# A minibinder for a bacterial stress-response A/B barrel protein

The target is a bacterial stress-response A/B barrel domain-containing protein.

Target sequence: MPKMTRRGMLRQSGLAAGAITLLSMTPQTASAASNDSSVFHIFAFIWNEGVSAAQKERARKEILSFQGVIPGLMQTHVGPNISPRGKGYTFGGVMQFKDQAALDAYVQHPKHQALLVWLKPLIDAVELDLNS

Starting binder sequence: QPMTIEEMEARIAELKRKIRALRRKIKRGEASEAERNEFLAHRVRLRSAKRRLRNALTGEEEPDVV

Predicted starting complex, target first:
């Protein structure tokens, strides 16, 4: 596995057991490499007036709970916007999906739909979806 | 507990009043950074409130994702 990116290793030197270990997982930053060809779903909210701190924390926790449950969701970062330049968008996040199909499935996923039922009337959201 | 049409109209009027008050404060140079951000947030809330009223009157729904 290597090493698709590396020919520099090549090669050929006699490891009888090493031929089998050529199939071993490479230790190169596999998580970084697997993250490089993803779809990044980025969102930010303006909370409606009267939304409580507890409701905001519920949203943060519920979105984080998708990690490990939604197929193809690789990383999640979500929480309060710390920038003074947010123009009223005081909360946001990014969810990294392995590909577009995983993001499309998330949009239709029952857990996402359940979140929208209570969250949608409390927010105004913008989103960006980026290939990277 | 969906809002009635009358409640939506009242919300729109309230947002308009808040926007006018903050606009005057900004024009006088008396608004904090937080108040300028709140003014911008209210303008977005107003646009959304108007869209929700329009959708309630026509039966359309917005697509959404978070």
């Amino acid at each position: 596995m290597p090493k698709m990116t590396r020919r520099g290793m090549l090669r050929q030197s006699g490891l009888a057991a090493g031929a089998i270990t050529l199939l071993s997982m490479t230790p190169q930053t596999a998580s970084a490499a697997s993250n490089d060809s993803s779809v990044f779903h980025i969102f930010a909210f303006i909370w409606n007036e009267g939304v409580s701190a507890a409701q905001k924390e519920r949203a943060r926790k519920e979105i984080l709970s998708f990690q490990g449950v939604i197929p193809g969701l690789m990383q999640t970062h979500v929480g309060p916007n710390i920038s003074p330049r947010g123009k009223g968008y005081t909360f946001g996040g990014v969810m990294q999906f392995k590909d577009q199909a995983a993001l499309d499935a998330y949009v239709q996923h029952p857990k996402h739909q359940a979140l929208l039922v209570w969250l949608k009337p409390l927010i105004d959201a913008v989103e960006l979806d980026l290939n990277s | 507990q969906p809002m009635t049409i009358e409640e939506m109209e009242a919300r729109i009027a309230e947002l308009k009043r808040k926007i006018r008050a903050l606009r005057r404060k900004i024009k006088r140079g008396e608004a904090s950074e937080a108040e300028r951000n709140e003014f911008l947030a209210h303008r977005v809330r107003l646009r959304s409130a108007k869209r929700r009223l329009r959708n309630a009157l026509t039966g359309e729904e917005e697509p959404d994702v978070v």

Everything said here about binding, structures and outcomes alike, comes from computed predictions rather than measurements.

## The binder's helices and tail

The first design, R11E+R45N, gives a large predicted loss against the starting binder, our initial template. In the template, Arg11 on helix 1 forms a salt bridge with the target's Glu49, and Arg45 on helix 2 hydrogen-bonds to the backbone of the target's Trp47. The variant has no reliable placement on the target. Glutamate may repel Glu49, and asparagine may be too short to reach Trp47, but their effects cannot be separated.

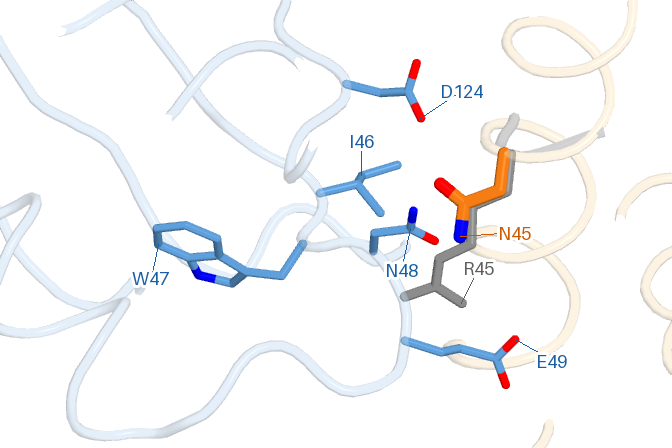
R45N near target Ile46, Trp47 and Glu49, with the variant laid onto the earlier pose, the old side chain gray, the new one orange and target residues blue. The close-ups each come from a single predicted structure, whose polar contacts are dashed; the text follows the consensus of the predictions, so the two can differ.

R45Y+V66Y also brings a large predicted loss. Val66 ends the binder's tail, resting against the target's Phe45, Leu115 and Leu116 while its backbone hydrogen-bonds to Tyr106 and His112. Tyrosine may be too bulky there, and Arg45 is replaced again. With no dependable pose, either change could be responsible.

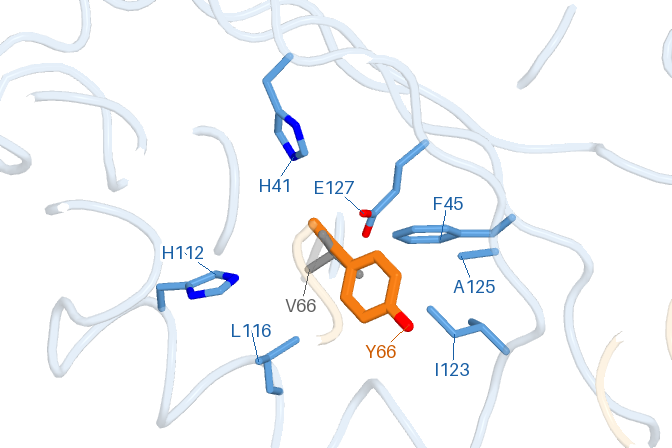
V66Y among target residues including His41, Phe45, His112 and Leu116.

With V44Y+S48R, the predicted loss is again large. On helix 2 of the template, Val44 lies against the target's Ile46 and Asp124, and Ser48 hydrogen-bonds to Asp124. Arginine might seem a natural partner for that aspartate, yet the variant finds no convincing pose. Two long side chains may crowd the place where the helix meets the target's strands.

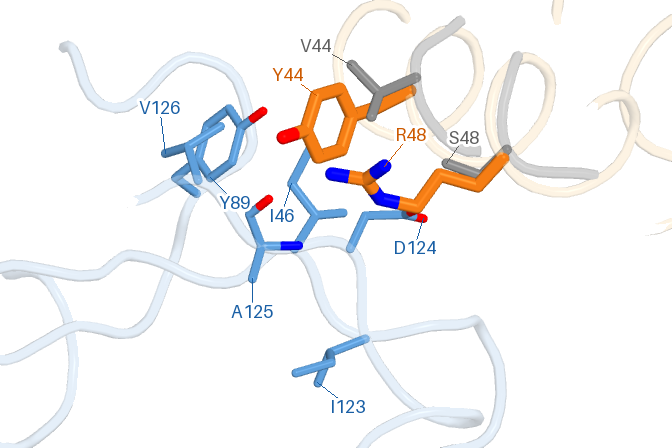
V44Y and S48R near target Ile46, Tyr89 and Asp124, with the variant laid onto the earlier pose.

S48G+D64E produces a predicted gain and becomes the template. Gly48 gives up the hydrogen bond and only grazes the target's Asp124, while Glu64 in the tail leans on the target's Lys120 as aspartate did. The serine's bond is evidently dispensable in this pair. Removing its side chain may ease the helix's fit, though neither change is tested alone here.

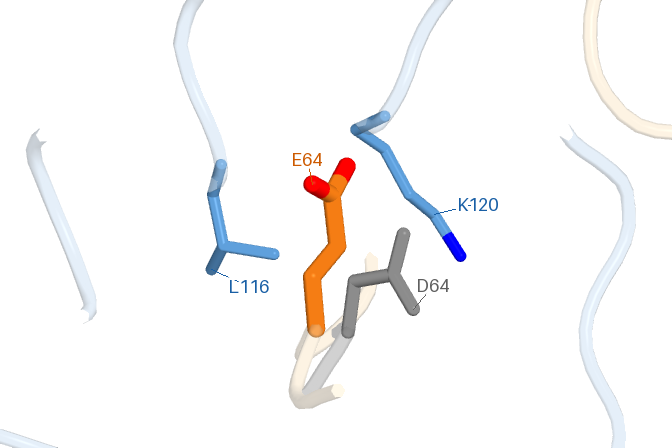
D64E beside target Leu116 and Lys120.

R24A leaves predicted binding about the same, so the template stays. Neither arginine nor alanine at this helix 1 position makes lasting contact with the target. The binder's Val65 picks up a contact with the target's Tyr106, to no evident benefit.

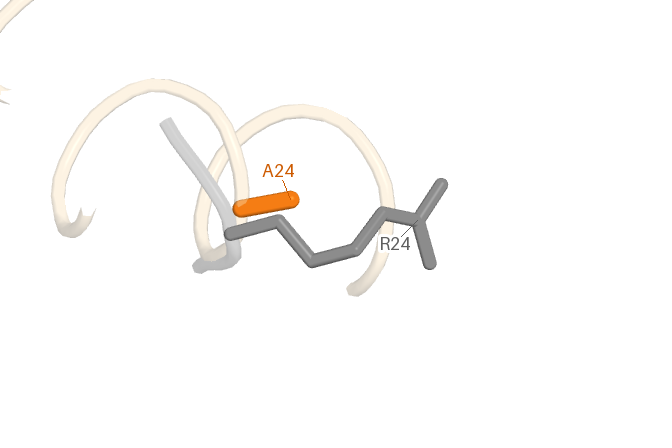
R24A, with no target residue close enough to draw.

## Tail positions 64 and 65 and the face of helix 2

A predicted loss follows V44A+E64Q, and the variant cannot be placed with confidence. Alanine offers less surface than Val44 did to the target's Ile46 and Asp124, and glutamine removes a negative charge beside its Lys120. Either could contribute.

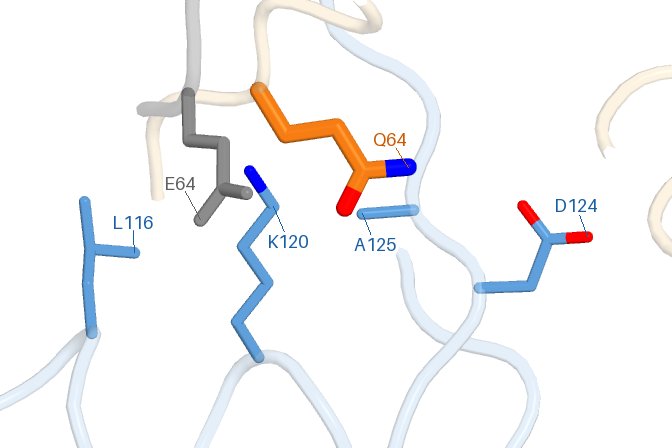
E64Q near target Leu116, Lys120 and Asp124.

E33K+E64Q is a predicted loss too. Glu33 on helix 2 only brushed the target's Pro84, and lysine makes no lasting contact. Gln64 still rests on the target's Lys120. Elsewhere, the binder's Val44 gains the target's Tyr89 while Ala41 loses Ile46. Glutamine at 64 is common to both of these losses, which makes it a suspect, but it never appears alone.

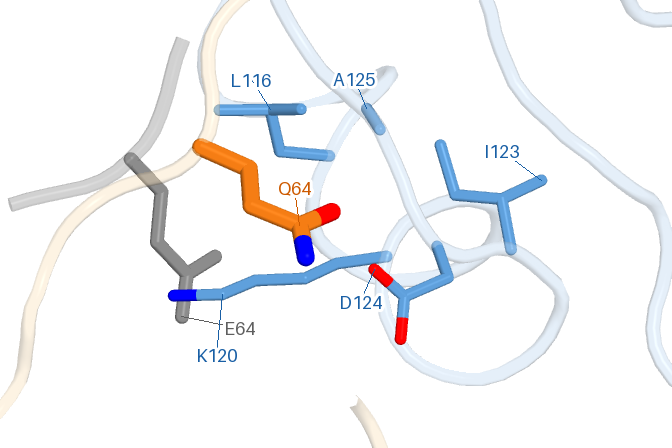
E64Q with target Leu116, Lys120, Ile123, Asp124 and Ala125.

For R51K+V65A, the prediction is essentially unchanged, and the template is kept. Lys51 on helix 2 drops the salt bridge that Arg51 makes with the target's Asp124. Ala65 only skims the target's His41, Val107 and His112, where valine sat firmly. Neither set of contacts appears essential.

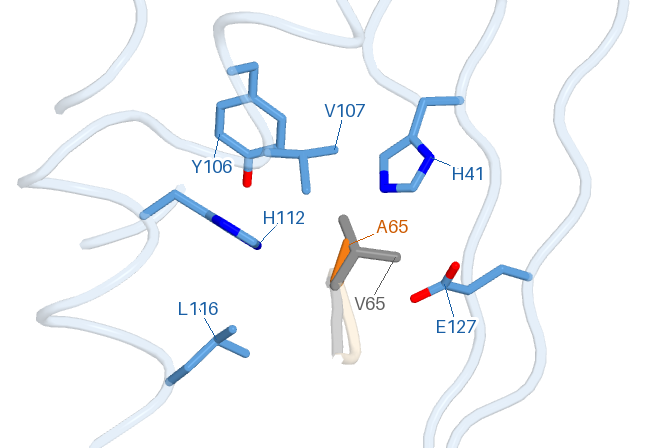
V65A near target His41, Val107, His112 and Glu127.

L40D+A41G yields a predicted gain, and both changes join the template. On helix 2, Asp40 lies against the target's Lys87 as leucine did, adding a complementary charge, although no salt bridge is seen. Gly41 only lightly meets the target's Ile46 and Gly88, whereas alanine pressed on Ile46. The binder's Val44 gains the target's Tyr89, and Val66 trades Phe45 and Leu115 for Phe43. Better charge matching or a closer-seated helix could explain the gain.

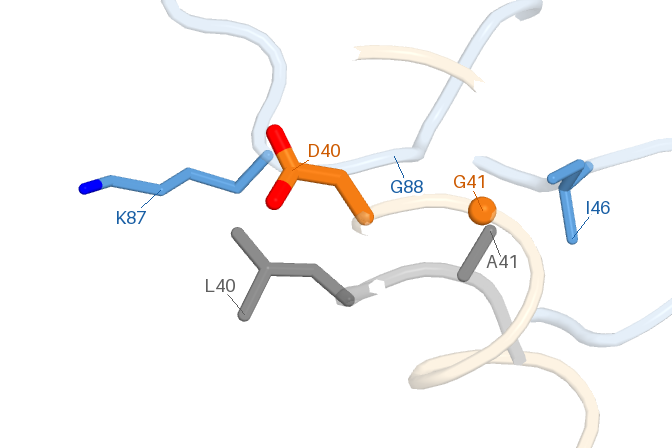
L40D and A41G beside target Ile46, Lys87 and Gly88.

E64L+V65I makes no appreciable difference to predicted binding and is not carried forward. Leu64 still lies along the target's Lys120, so a negative charge at 64 is not strictly required. Ile65 keeps the target's Val107 but loses His41, His112 and Glu127. Position 65 seems tolerant of different nonpolar side chains.

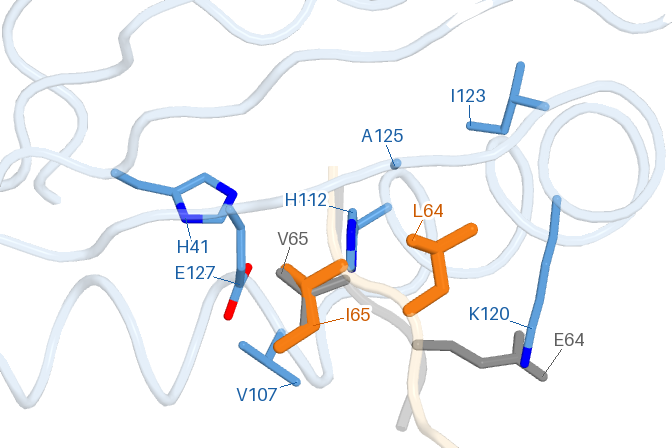
E64L and V65I near target His41, Val107, His112 and Lys120.

G41N+P63A results in a large predicted loss, with no trustworthy pose. Asparagine adds bulk where Gly41 passes the target's Ile46 and Gly88. Pro63 hardly meets the target's Lys120, but its ring restricts the backbone, so alanine may loosen the tail. Crowding and flexibility are both plausible causes.

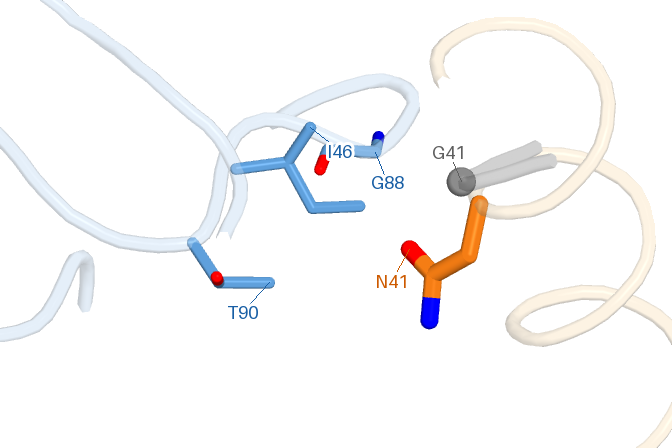
G41N near target Ile46, Gly88 and Thr90.

E64D, which restores the starting residue, delivers a predicted gain and becomes the template. Where glutamate simply leaned on the target's Lys120, Asp64 forms a salt bridge with it and rests against Leu116. The backbone of the binder's Glu62 now hydrogen-bonds to Lys120 as well. Val65 gains a backbone bond to the target's His112 and a contact with Ala125, while giving up Val107, and Val66 leaves Leu116.

This single change earns the credit, perhaps because the shorter acid seats the tail better. Asp64 made no such bridge in the starting binder, so its role appears to depend on the changes in helix 2.

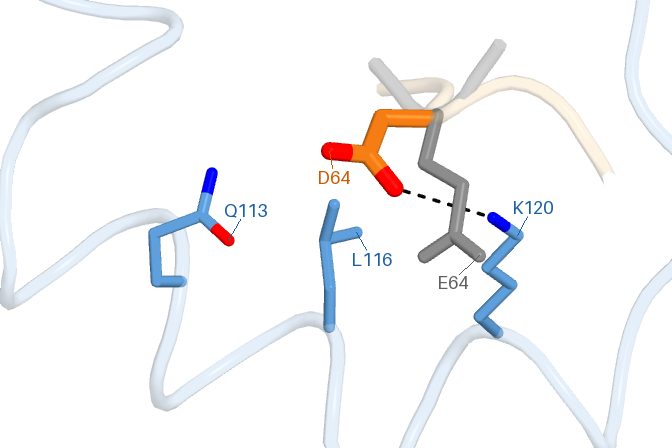
E64D beside target Gln113, Leu116 and Lys120.

## Tail position 62 and the outer helix surfaces

N37K+E62L incurs a large predicted loss. Position 37 on helix 2 has no lasting target contact before or after. In the tail, the backbone hydrogen bonds from positions 62 and 63 to the target's Lys120 vanish, and Val65 loses its hold on the target's His112 and Ala125. New contacts, including a salt bridge from the binder's Glu61 to Lys120, do not compensate.

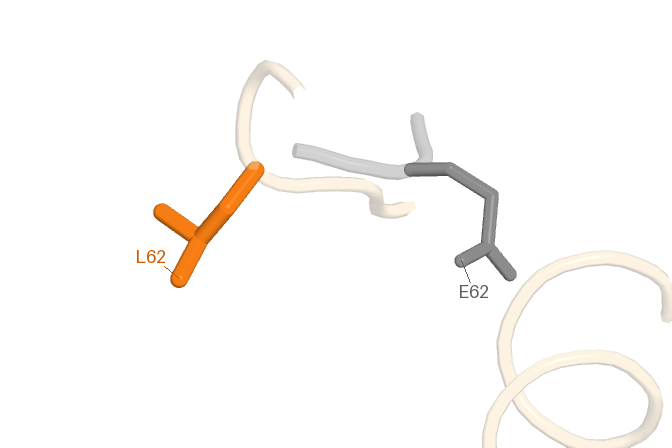
E62L, with the old binder laid onto the new pose and no target residue close enough to draw.

The predicted loss for R43K+E62L is likewise large. Neither arginine nor lysine at helix position 43 engages the target steadily. The same three tail backbone bonds disappear, and Val65 shifts to lie against the target's His41 and His112. The repetition points toward Leu62.

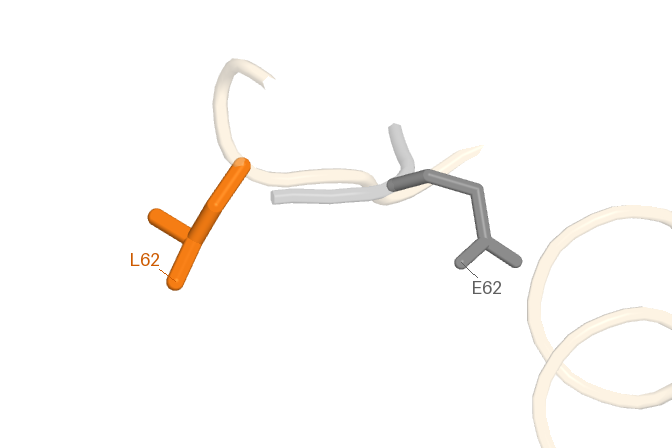
E62L in the design with R43K, the old binder laid onto the new pose and no target residue near enough to show.

E62L alone gives a large predicted loss, so it needs no partner to do the damage. Again the backbone bonds to the target's Lys120 and His112 go, and Val65 moves from Ala125 to His41 and Tyr106. Leucine has the same backbone atoms as glutamate, so the effect is probably indirect: the acidic side chain may favor the tail shape that presents those atoms to Lys120.

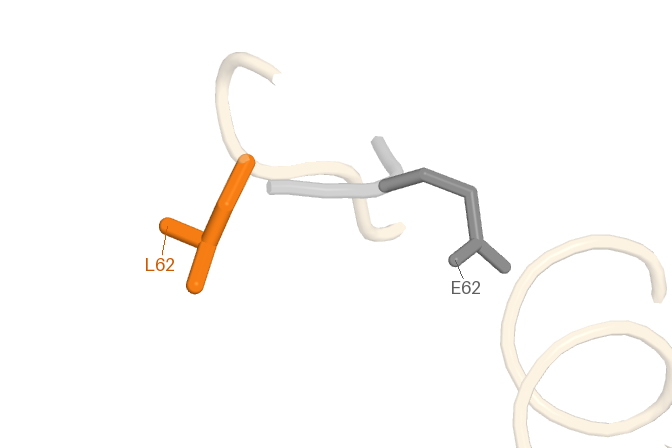
E62L alone, with the old binder laid onto the new pose and no target residue within drawing range.

E9R has no clear effect on predicted binding, and the template stays. This helix 1 position makes no lasting target contact with either side chain, which probably explains why reversing its charge is tolerated.

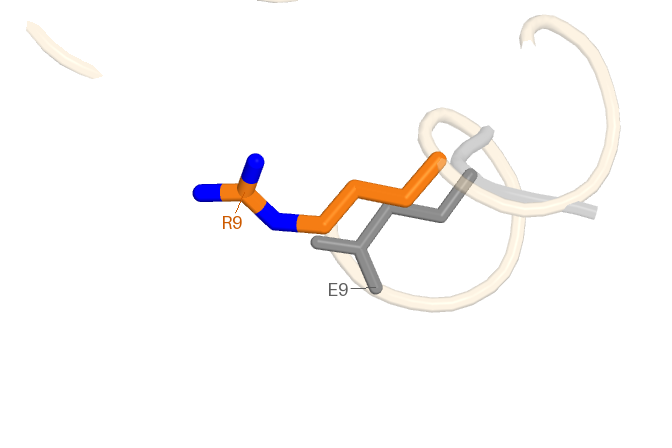
E9R, with no target residue close enough to draw.

## What the target asks of a binder

The best design is the template reached with E64D. It differs from the start by L40D+A41G+S48G and shows a large predicted gain over it, with a confidently modelled interface.

Final binder sequence: QPMTIEEMEARIAELKRKIRALRRKIKRGEASEAERNEFDGHRVRLRGAKRRLRNALTGEEEPDVV

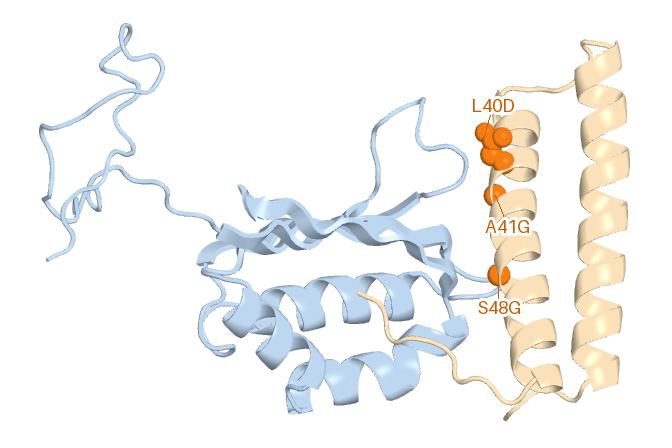
The whole final complex, with the target pale blue, the binder pale orange and side chains that differ from the start as orange spheres.

Along the helices, the predictions favor basic residues facing the target's acids: Arg11 and Lys18 pair with Glu49, and Arg52 with Asp124. The binder's Arg45 reaches the backbone of the target's Trp47, Val44 supplies a compact nonpolar contact with Ile46, Gly88 and Tyr89, and Asp40 sits by Lys87. Glycine is favored at binder positions 41 and 48. Designs that enlarge 41, 44 or 48, shrink 44, or replace Arg11 or Arg45 all fare worse, though each also carries a second change.

In the tail, the predictions favor Glu62 and the short acid Asp64 around the target's Lys120, the two preferences supported by single changes. Pro63 is worth keeping, and position 65 accepts several nonpolar residues. The terminal Val66 fits against the target's Phe43 and Phe45 while its backbone bonds to His41, Tyr106, His112 and Glu127. Avoid leucine at 62, and be wary of glutamine at 64 or a bulky ring at 66.